The target is the ribonuclease P protein component of Pseudomonas aeruginosa.

Target sequence: MVSRDFDRDKRLLTARQFSAVFDSPTGKVPGKHVLLLARENGLDHPRLGLVIGKKNVKLAVQRNRLKRLIRESFRHNQETLAGWDIVVIARKGLGELENPELHQQFGKLWKRLLRNRPRTESPADAPGVADGTHA

Starting minibinder: DEESPEELAFERMALALFVASQARKYFRRKFGADDPRAKAFRRELRENPDIRTFEDMRRTARRYGLEEDLEQFKAFYESQGDGYDETEEDDQ

Here is the predicted structure of the unmutated complex.
Amino acid sequence: MVSRDFDRDKRLLTARQFSAVFDSPTGKVPGKHVLLLARENGLDHPRLGLVIGKKNVKLAVQRNRLKRLIRESFRHNQETLAGWDIVVIARKGLGELENPELHQQFGKLWKRLLRNRPRTESPADAPGVADGTHA
Amino acid sequence: DEESPEELAFERMALALFVASQARKYFRRKFGADDPRAKAFRRELRENPDIRTFEDMRRTARRYGLEEDLEQFKAFYESQGDGYDETEEDDQ
């Protein structure tokens, strides 16, 4: 009961929440097997969304393993990540990494997200921002 | 963590939204902001909740005469190593 409610507060749960991050990120960390996109949310806590496509991680057991590991890593870092909506997007090969390497990679990715948010992600200059989606 | 059916549905919808966002950016770059057909296509990608798979996007692009350009987007998108659902069957 309590953990389910707690998980909901820390999760992106609506199309609008995901679209805000995808269309207008203020933080972006590209990696070989993962992409992190982030946007400031104005809250006192972070929120996490996961995009783990079947084509990139075919086996459900591996998708579930990745979800548990990423959420645990996020939970351990949530005070540092406060104020950010974050989407983790899996790329090819992520499901083939062993747990120790995954823990190390996500630990580094959270730190990079906080230190390396380029302002060039603005709509005018960033190729990852869809200007055509603005009304 | 145990995933509820609602959580799984949102995560699959998030995949569709990501692909659609990338497609809209691709078409805006290729045709510019003011091309009426590409603008209408991008608007439908943003606003139509029934577009969930690449096959849905292909059907939509065909109605605007943009199917060949969507296949070019697909090749570009795949080269980045990102994933997508091809059909409803990919949802399990």

Every structure and every effect on binding described here is computed rather than measured.

When p.Tyr84Trp is modeled in the binder, the complex is about as stable as before. Tyr84, in a loop, rests against the target's Lys55, whereas the larger tryptophan only grazes it. The starting design remains the running best.

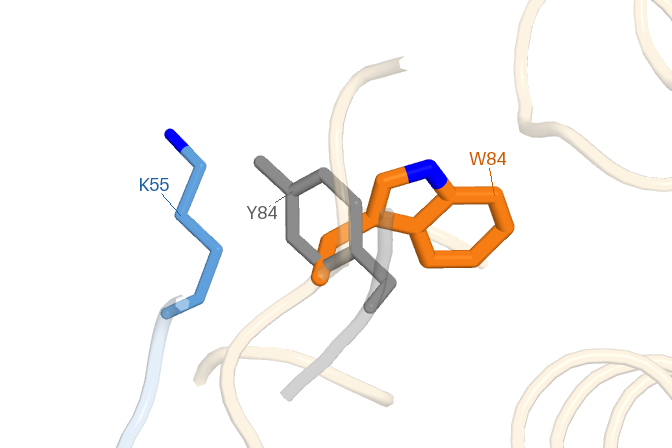
The p.Tyr84Trp substitution beside target Lys55, with the old side chain in gray, the new one in orange and target residues in blue. Dashes in these pictures mark polar contacts in a single prediction; only those that persist from model to model count as bonds in the text.

The binder is next modified through p.Glu7Tyr + p.Ala14Phe, and its predicted affinity falls sharply. Both sit in the first helix. Tyr7 lies against target Arg11 and Arg71 but cannot form glutamate's salt bridges, while Phe14 reaches beyond target Phe18 to Leu12 and Leu13. The binder shifts, and its Leu15 and Leu17 lose hold of target Val51 and Phe22. Lost charge, added bulk or both could be responsible.

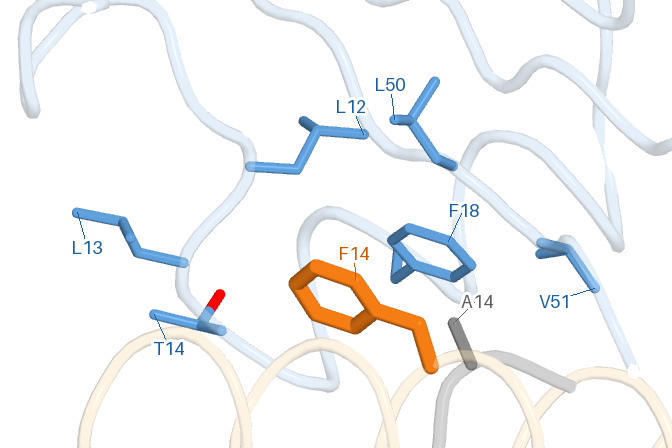
The p.Ala14Phe substitution among target Leu12, Leu13, Thr14, Phe18, Leu50 and Val51.

A quick pass on p.Arg24Met suggests that it hurts predicted binding. Arg24, in the first helix, forms a salt bridge with target Asp23, which neutral methionine hardly reaches. The binder moves and its Ser21 loses a hydrogen bond to the same aspartate, so the charge pair probably helps hold this end of the helix in place.

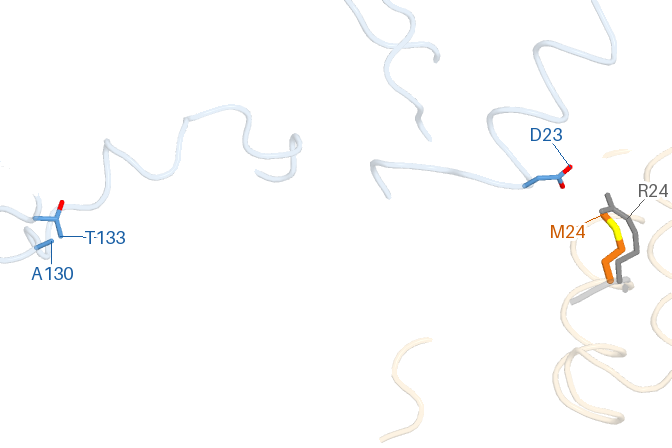
The p.Arg24Met substitution with target Asp23, Ala130 and Thr133.

It seems that p.Glu11Phe + p.Arg24Gln, placed in the running best, is highly unfavorable to predicted binding. The pair removes the salt bridges from binder Glu11 to target Lys67 and from binder Arg24 to target Asp23. That is a plausible cause, but the variant cannot be placed reliably on the target, so its new contacts are unknown.

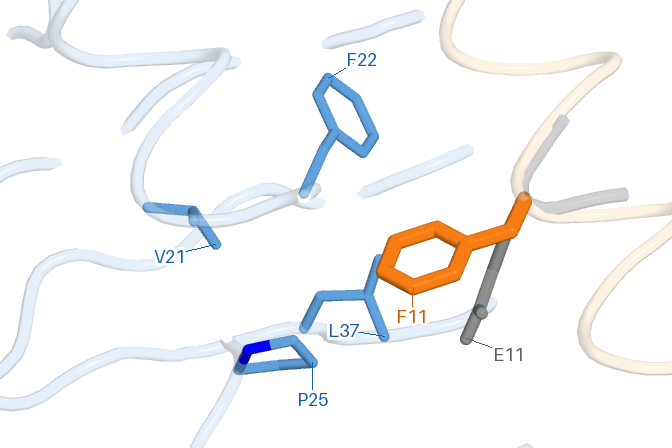
The p.Glu11Phe substitution, with the old binder laid onto the new pose, near target Val21, Phe22, Pro25 and Leu37.

With p.Asp1Tyr, the binder is expected to bind much less tightly. The terminal aspartate only brushes target Arg68, while tyrosine lies against target Asn64 and hydrogen-bonds to it. However, the binder shifts, and its Glu3, Leu15 and Ser21 lose contacts with target Lys67, Val51 and Asp23, respectively. A local gain appears to come at the expense of the wider interface.

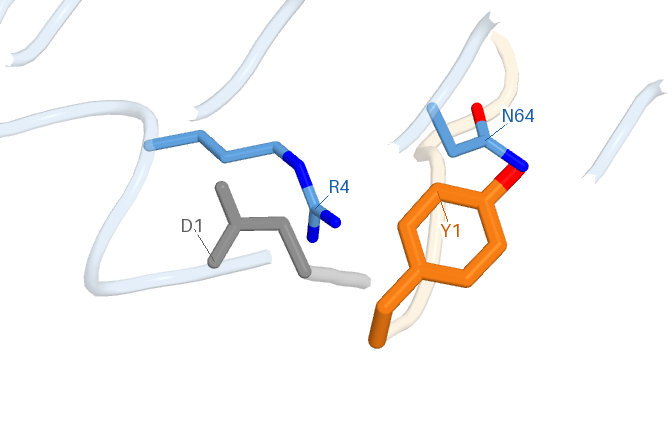
The p.Asp1Tyr substitution, with the old binder laid onto the new pose, near target Arg4 and Asn64.

When p.Asp82Phe + p.Tyr84Ile is modeled, the complex is greatly stabilized. In the binder's C-terminal loop, Asp82 forms a salt bridge with target Arg91. Phe82 instead settles against that arginine and the target's strand residues Leu35, Ile89 and Ala90. Ile84 scarcely meets target Lys55, and a backbone hydrogen bond to target Asn56 passes from binder Gly81 to Gly83. A nonpolar residue may suit this greasy patch better than an acid, though neither substitution is tested alone. Both enter the running best.

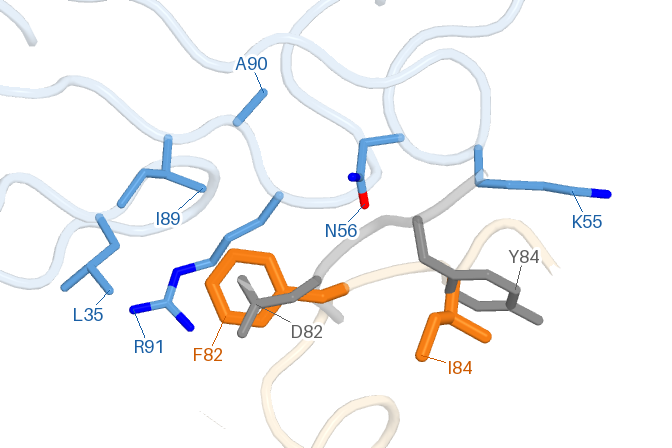
The p.Asp82Phe + p.Tyr84Ile pair with target Leu35, Lys55, Asn56, Ile89, Ala90 and Arg91.

Modifying the binder through p.Ala14Leu raises its predicted affinity slightly. Like alanine, leucine sits against Phe18 in a target helix, and its larger hydrophobic side chain probably fills the space more fully. It is carried forward.

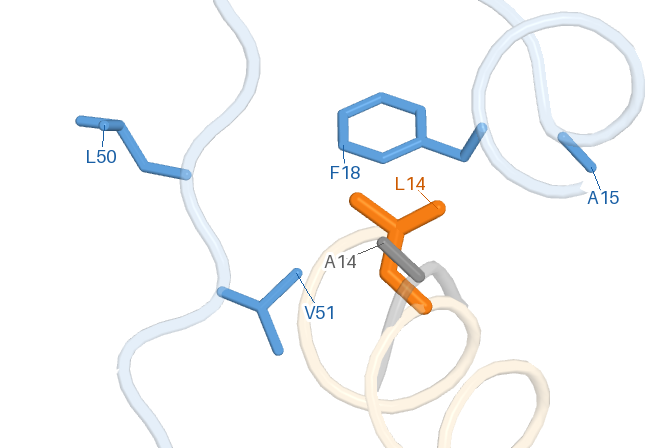
The p.Ala14Leu substitution among target Ala15, Phe18, Leu50 and Val51.

On a quick pass, p.Asp85Glu seems neutral for predicted binding. The loop aspartate makes only glancing contact with target Lys55. The longer glutamate lies along it and hydrogen-bonds to the backbone of target Lys54, but these additions bring no clear benefit, and the running best stands.

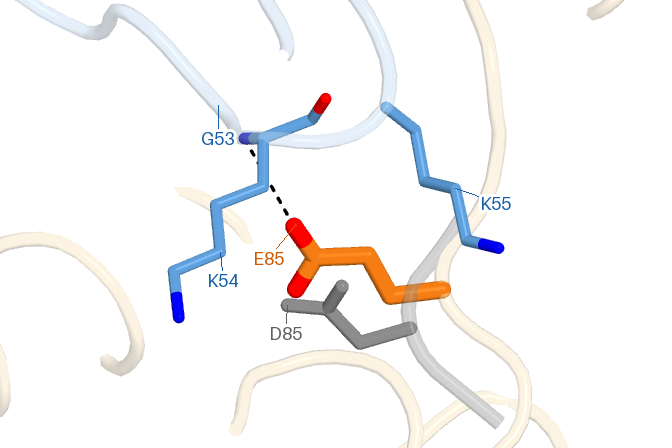
The p.Asp85Glu substitution beside target Gly53, Lys54 and Lys55.

Placed in the running best, p.Asp1His seems inconsequential for predicted binding. Neither residue keeps a steady contact with the target here, so the earlier cost of tyrosine is unlikely to reflect a simple need for negative charge. Asp1 stays.

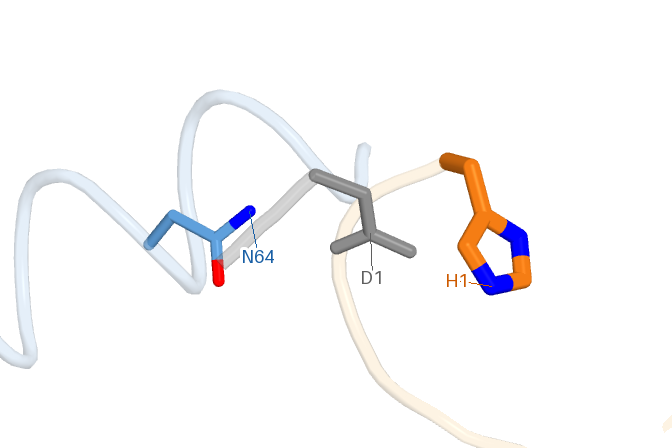
The p.Asp1His substitution near target Asn64.

With p.Met57Ile, the binder is expected to bind slightly less tightly. This position lies in the third helix, where neither side chain has a lasting contact with the target. Binder Phe10 loses its packing against target Leu13 and Phe18, so the effect may be indirect. Methionine is retained.

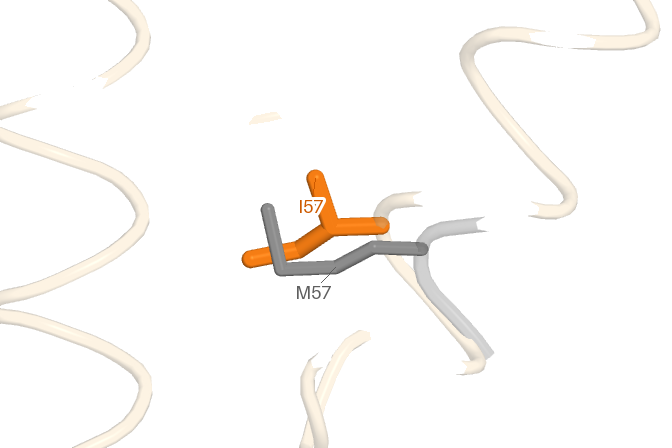
The p.Met57Ile substitution, with no target residue close enough to draw.

When p.Asp85Trp is modeled, the stability of the complex is essentially unaffected. Tryptophan leans on target Lys55 more than aspartate does. As with glutamate, closer contact with this flexible lysine seems to be worth little, and the substitution is left behind.

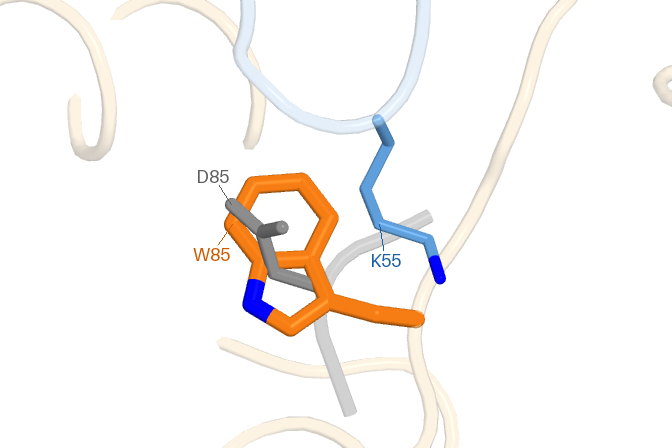
The p.Asp85Trp substitution beside target Lys55.

The next step modifies the binder through p.Phe82Leu, and its predicted affinity holds steady. Leucine keeps the contact with target Arg91 but gives up those with Leu35, Ile89 and Ala90. The ring's full reach therefore appears dispensable, and what matters may be having a nonpolar residue in place of aspartate. The running best keeps Phe82.

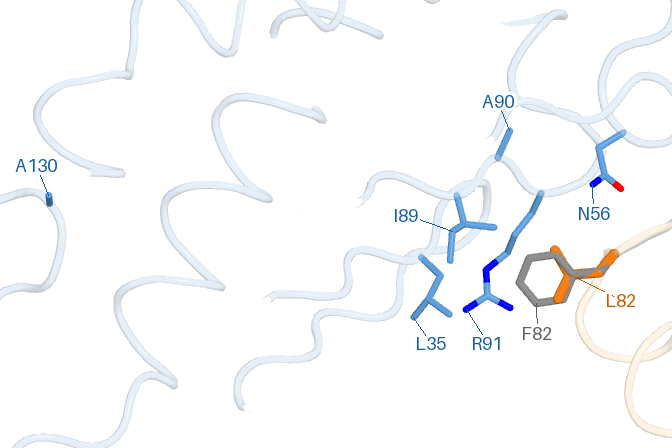
The p.Phe82Leu substitution with target Leu35, Asn56, Ile89, Ala90 and Arg91.

A quick pass on p.Glu2Gln + p.Glu7Asp shows little change in predicted binding. Gln2 loses the contact that Glu2 makes with target Arg68. At position 7, neither acid engages the target steadily, which suggests that the starting design's salt bridges there are not essential in this setting. Neither substitution is kept.

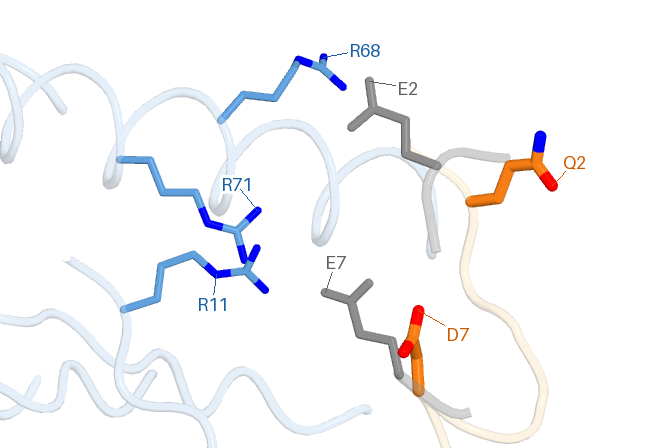
The p.Glu2Gln + p.Glu7Asp pair with target Arg11, Arg68 and Arg71.

It seems that p.Asp85Arg, placed in the running best, is slightly favorable to predicted binding. Arginine, like aspartate, only skims target Lys55, so its own contacts do not explain the gain. Elsewhere, binder Asp90 gains a salt bridge to that lysine and binder Leu14 reaches target Val51, perhaps through a small rearrangement. Arg85 joins the running best.

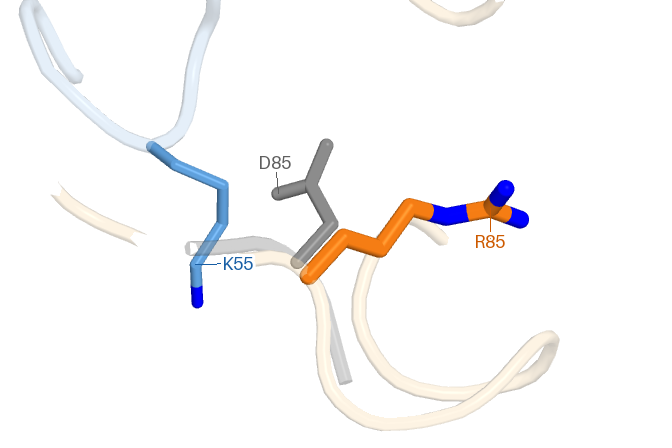
The p.Asp85Arg substitution beside target Lys55.

With p.Phe18Leu, the binder is expected to bind about as tightly. The binder's Phe18 extends from the first helix to target Phe22, Leu35, Leu37 and Ile89. Leucine keeps the contacts with Phe22 and Ile89, which is apparently enough hydrophobic cover. The running best is unchanged.

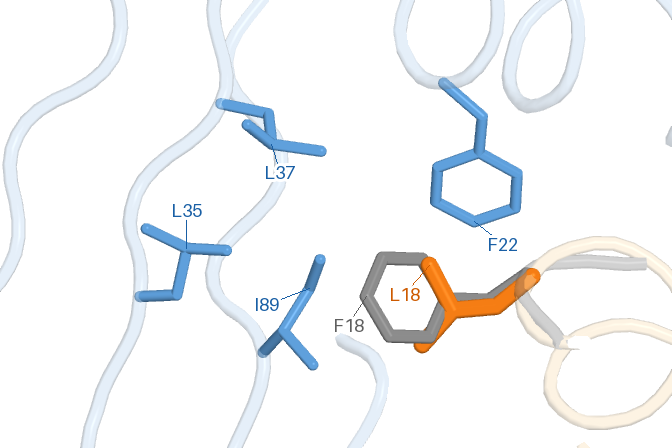
The p.Phe18Leu substitution among target Phe22, Leu35, Leu37 and Ile89.

When p.Ser21Ala is modeled, the complex is about equally stable. Serine hydrogen-bonds to target Asp23 and the backbone of target Phe22, whereas alanine simply rests against Phe22. Such bonds may add little because water competes for them, or the new packing may compensate. Ser21 stays.

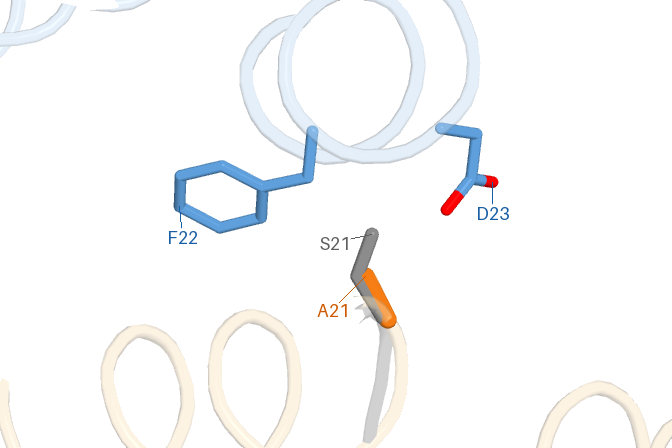
The p.Ser21Ala substitution, with the old binder laid onto the new pose, beside target Phe22 and Asp23.

The best design overall carries p.Ala14Leu + p.Asp82Phe + p.Tyr84Ile + p.Asp85Arg. It is predicted to bind far better than the start, with a confidently modeled interface.

Final sequence: DEESPEELAFERMLLALFVASQARKYFRRKFGADDPRAKAFRRELRENPDIRTFEDMRRTARRYGLEEDLEQFKAFYESQGFGIRETEEDDQ

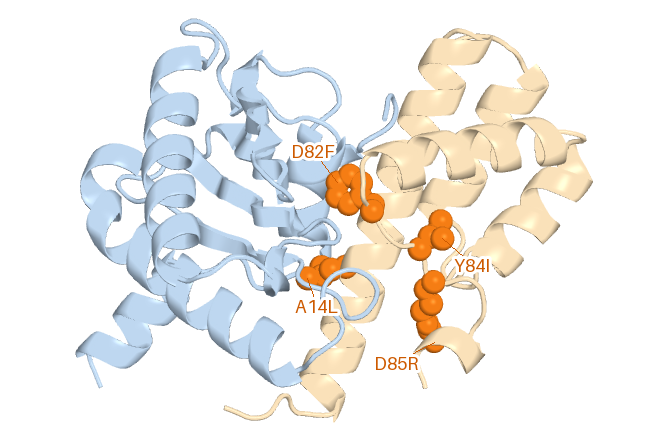
The whole final complex, with the target in pale blue, the binder in pale orange and side chains that differ from the start as orange spheres.

For this target, the predictions favor a binder helix with a hydrophobic face. Binder Phe10, Met13, Leu14, Leu15, Leu17 and Phe18 cover the surface around target Ala15, Phe18, Phe22, Val51 and Ile89. Leucine modestly outperforms alanine at binder position 14 and matches phenylalanine at 18. Charged residues flank this face, with binder Glu11 meeting target Lys67 and binder Arg24 meeting target Asp23.

In the binder's C-terminal loop, the predictions favor phenylalanine or leucine at 82, against target Arg91, in the company of Ile84, with a small benefit from arginine at 85. They argue against removing the charge at 24, alone or together with that at 11, against tyrosine at 1, and against aromatics at both 7 and 14. Extra packing against target Lys55 from position 85 earns little, and new contacts are a poor trade when they displace the rest of the binder.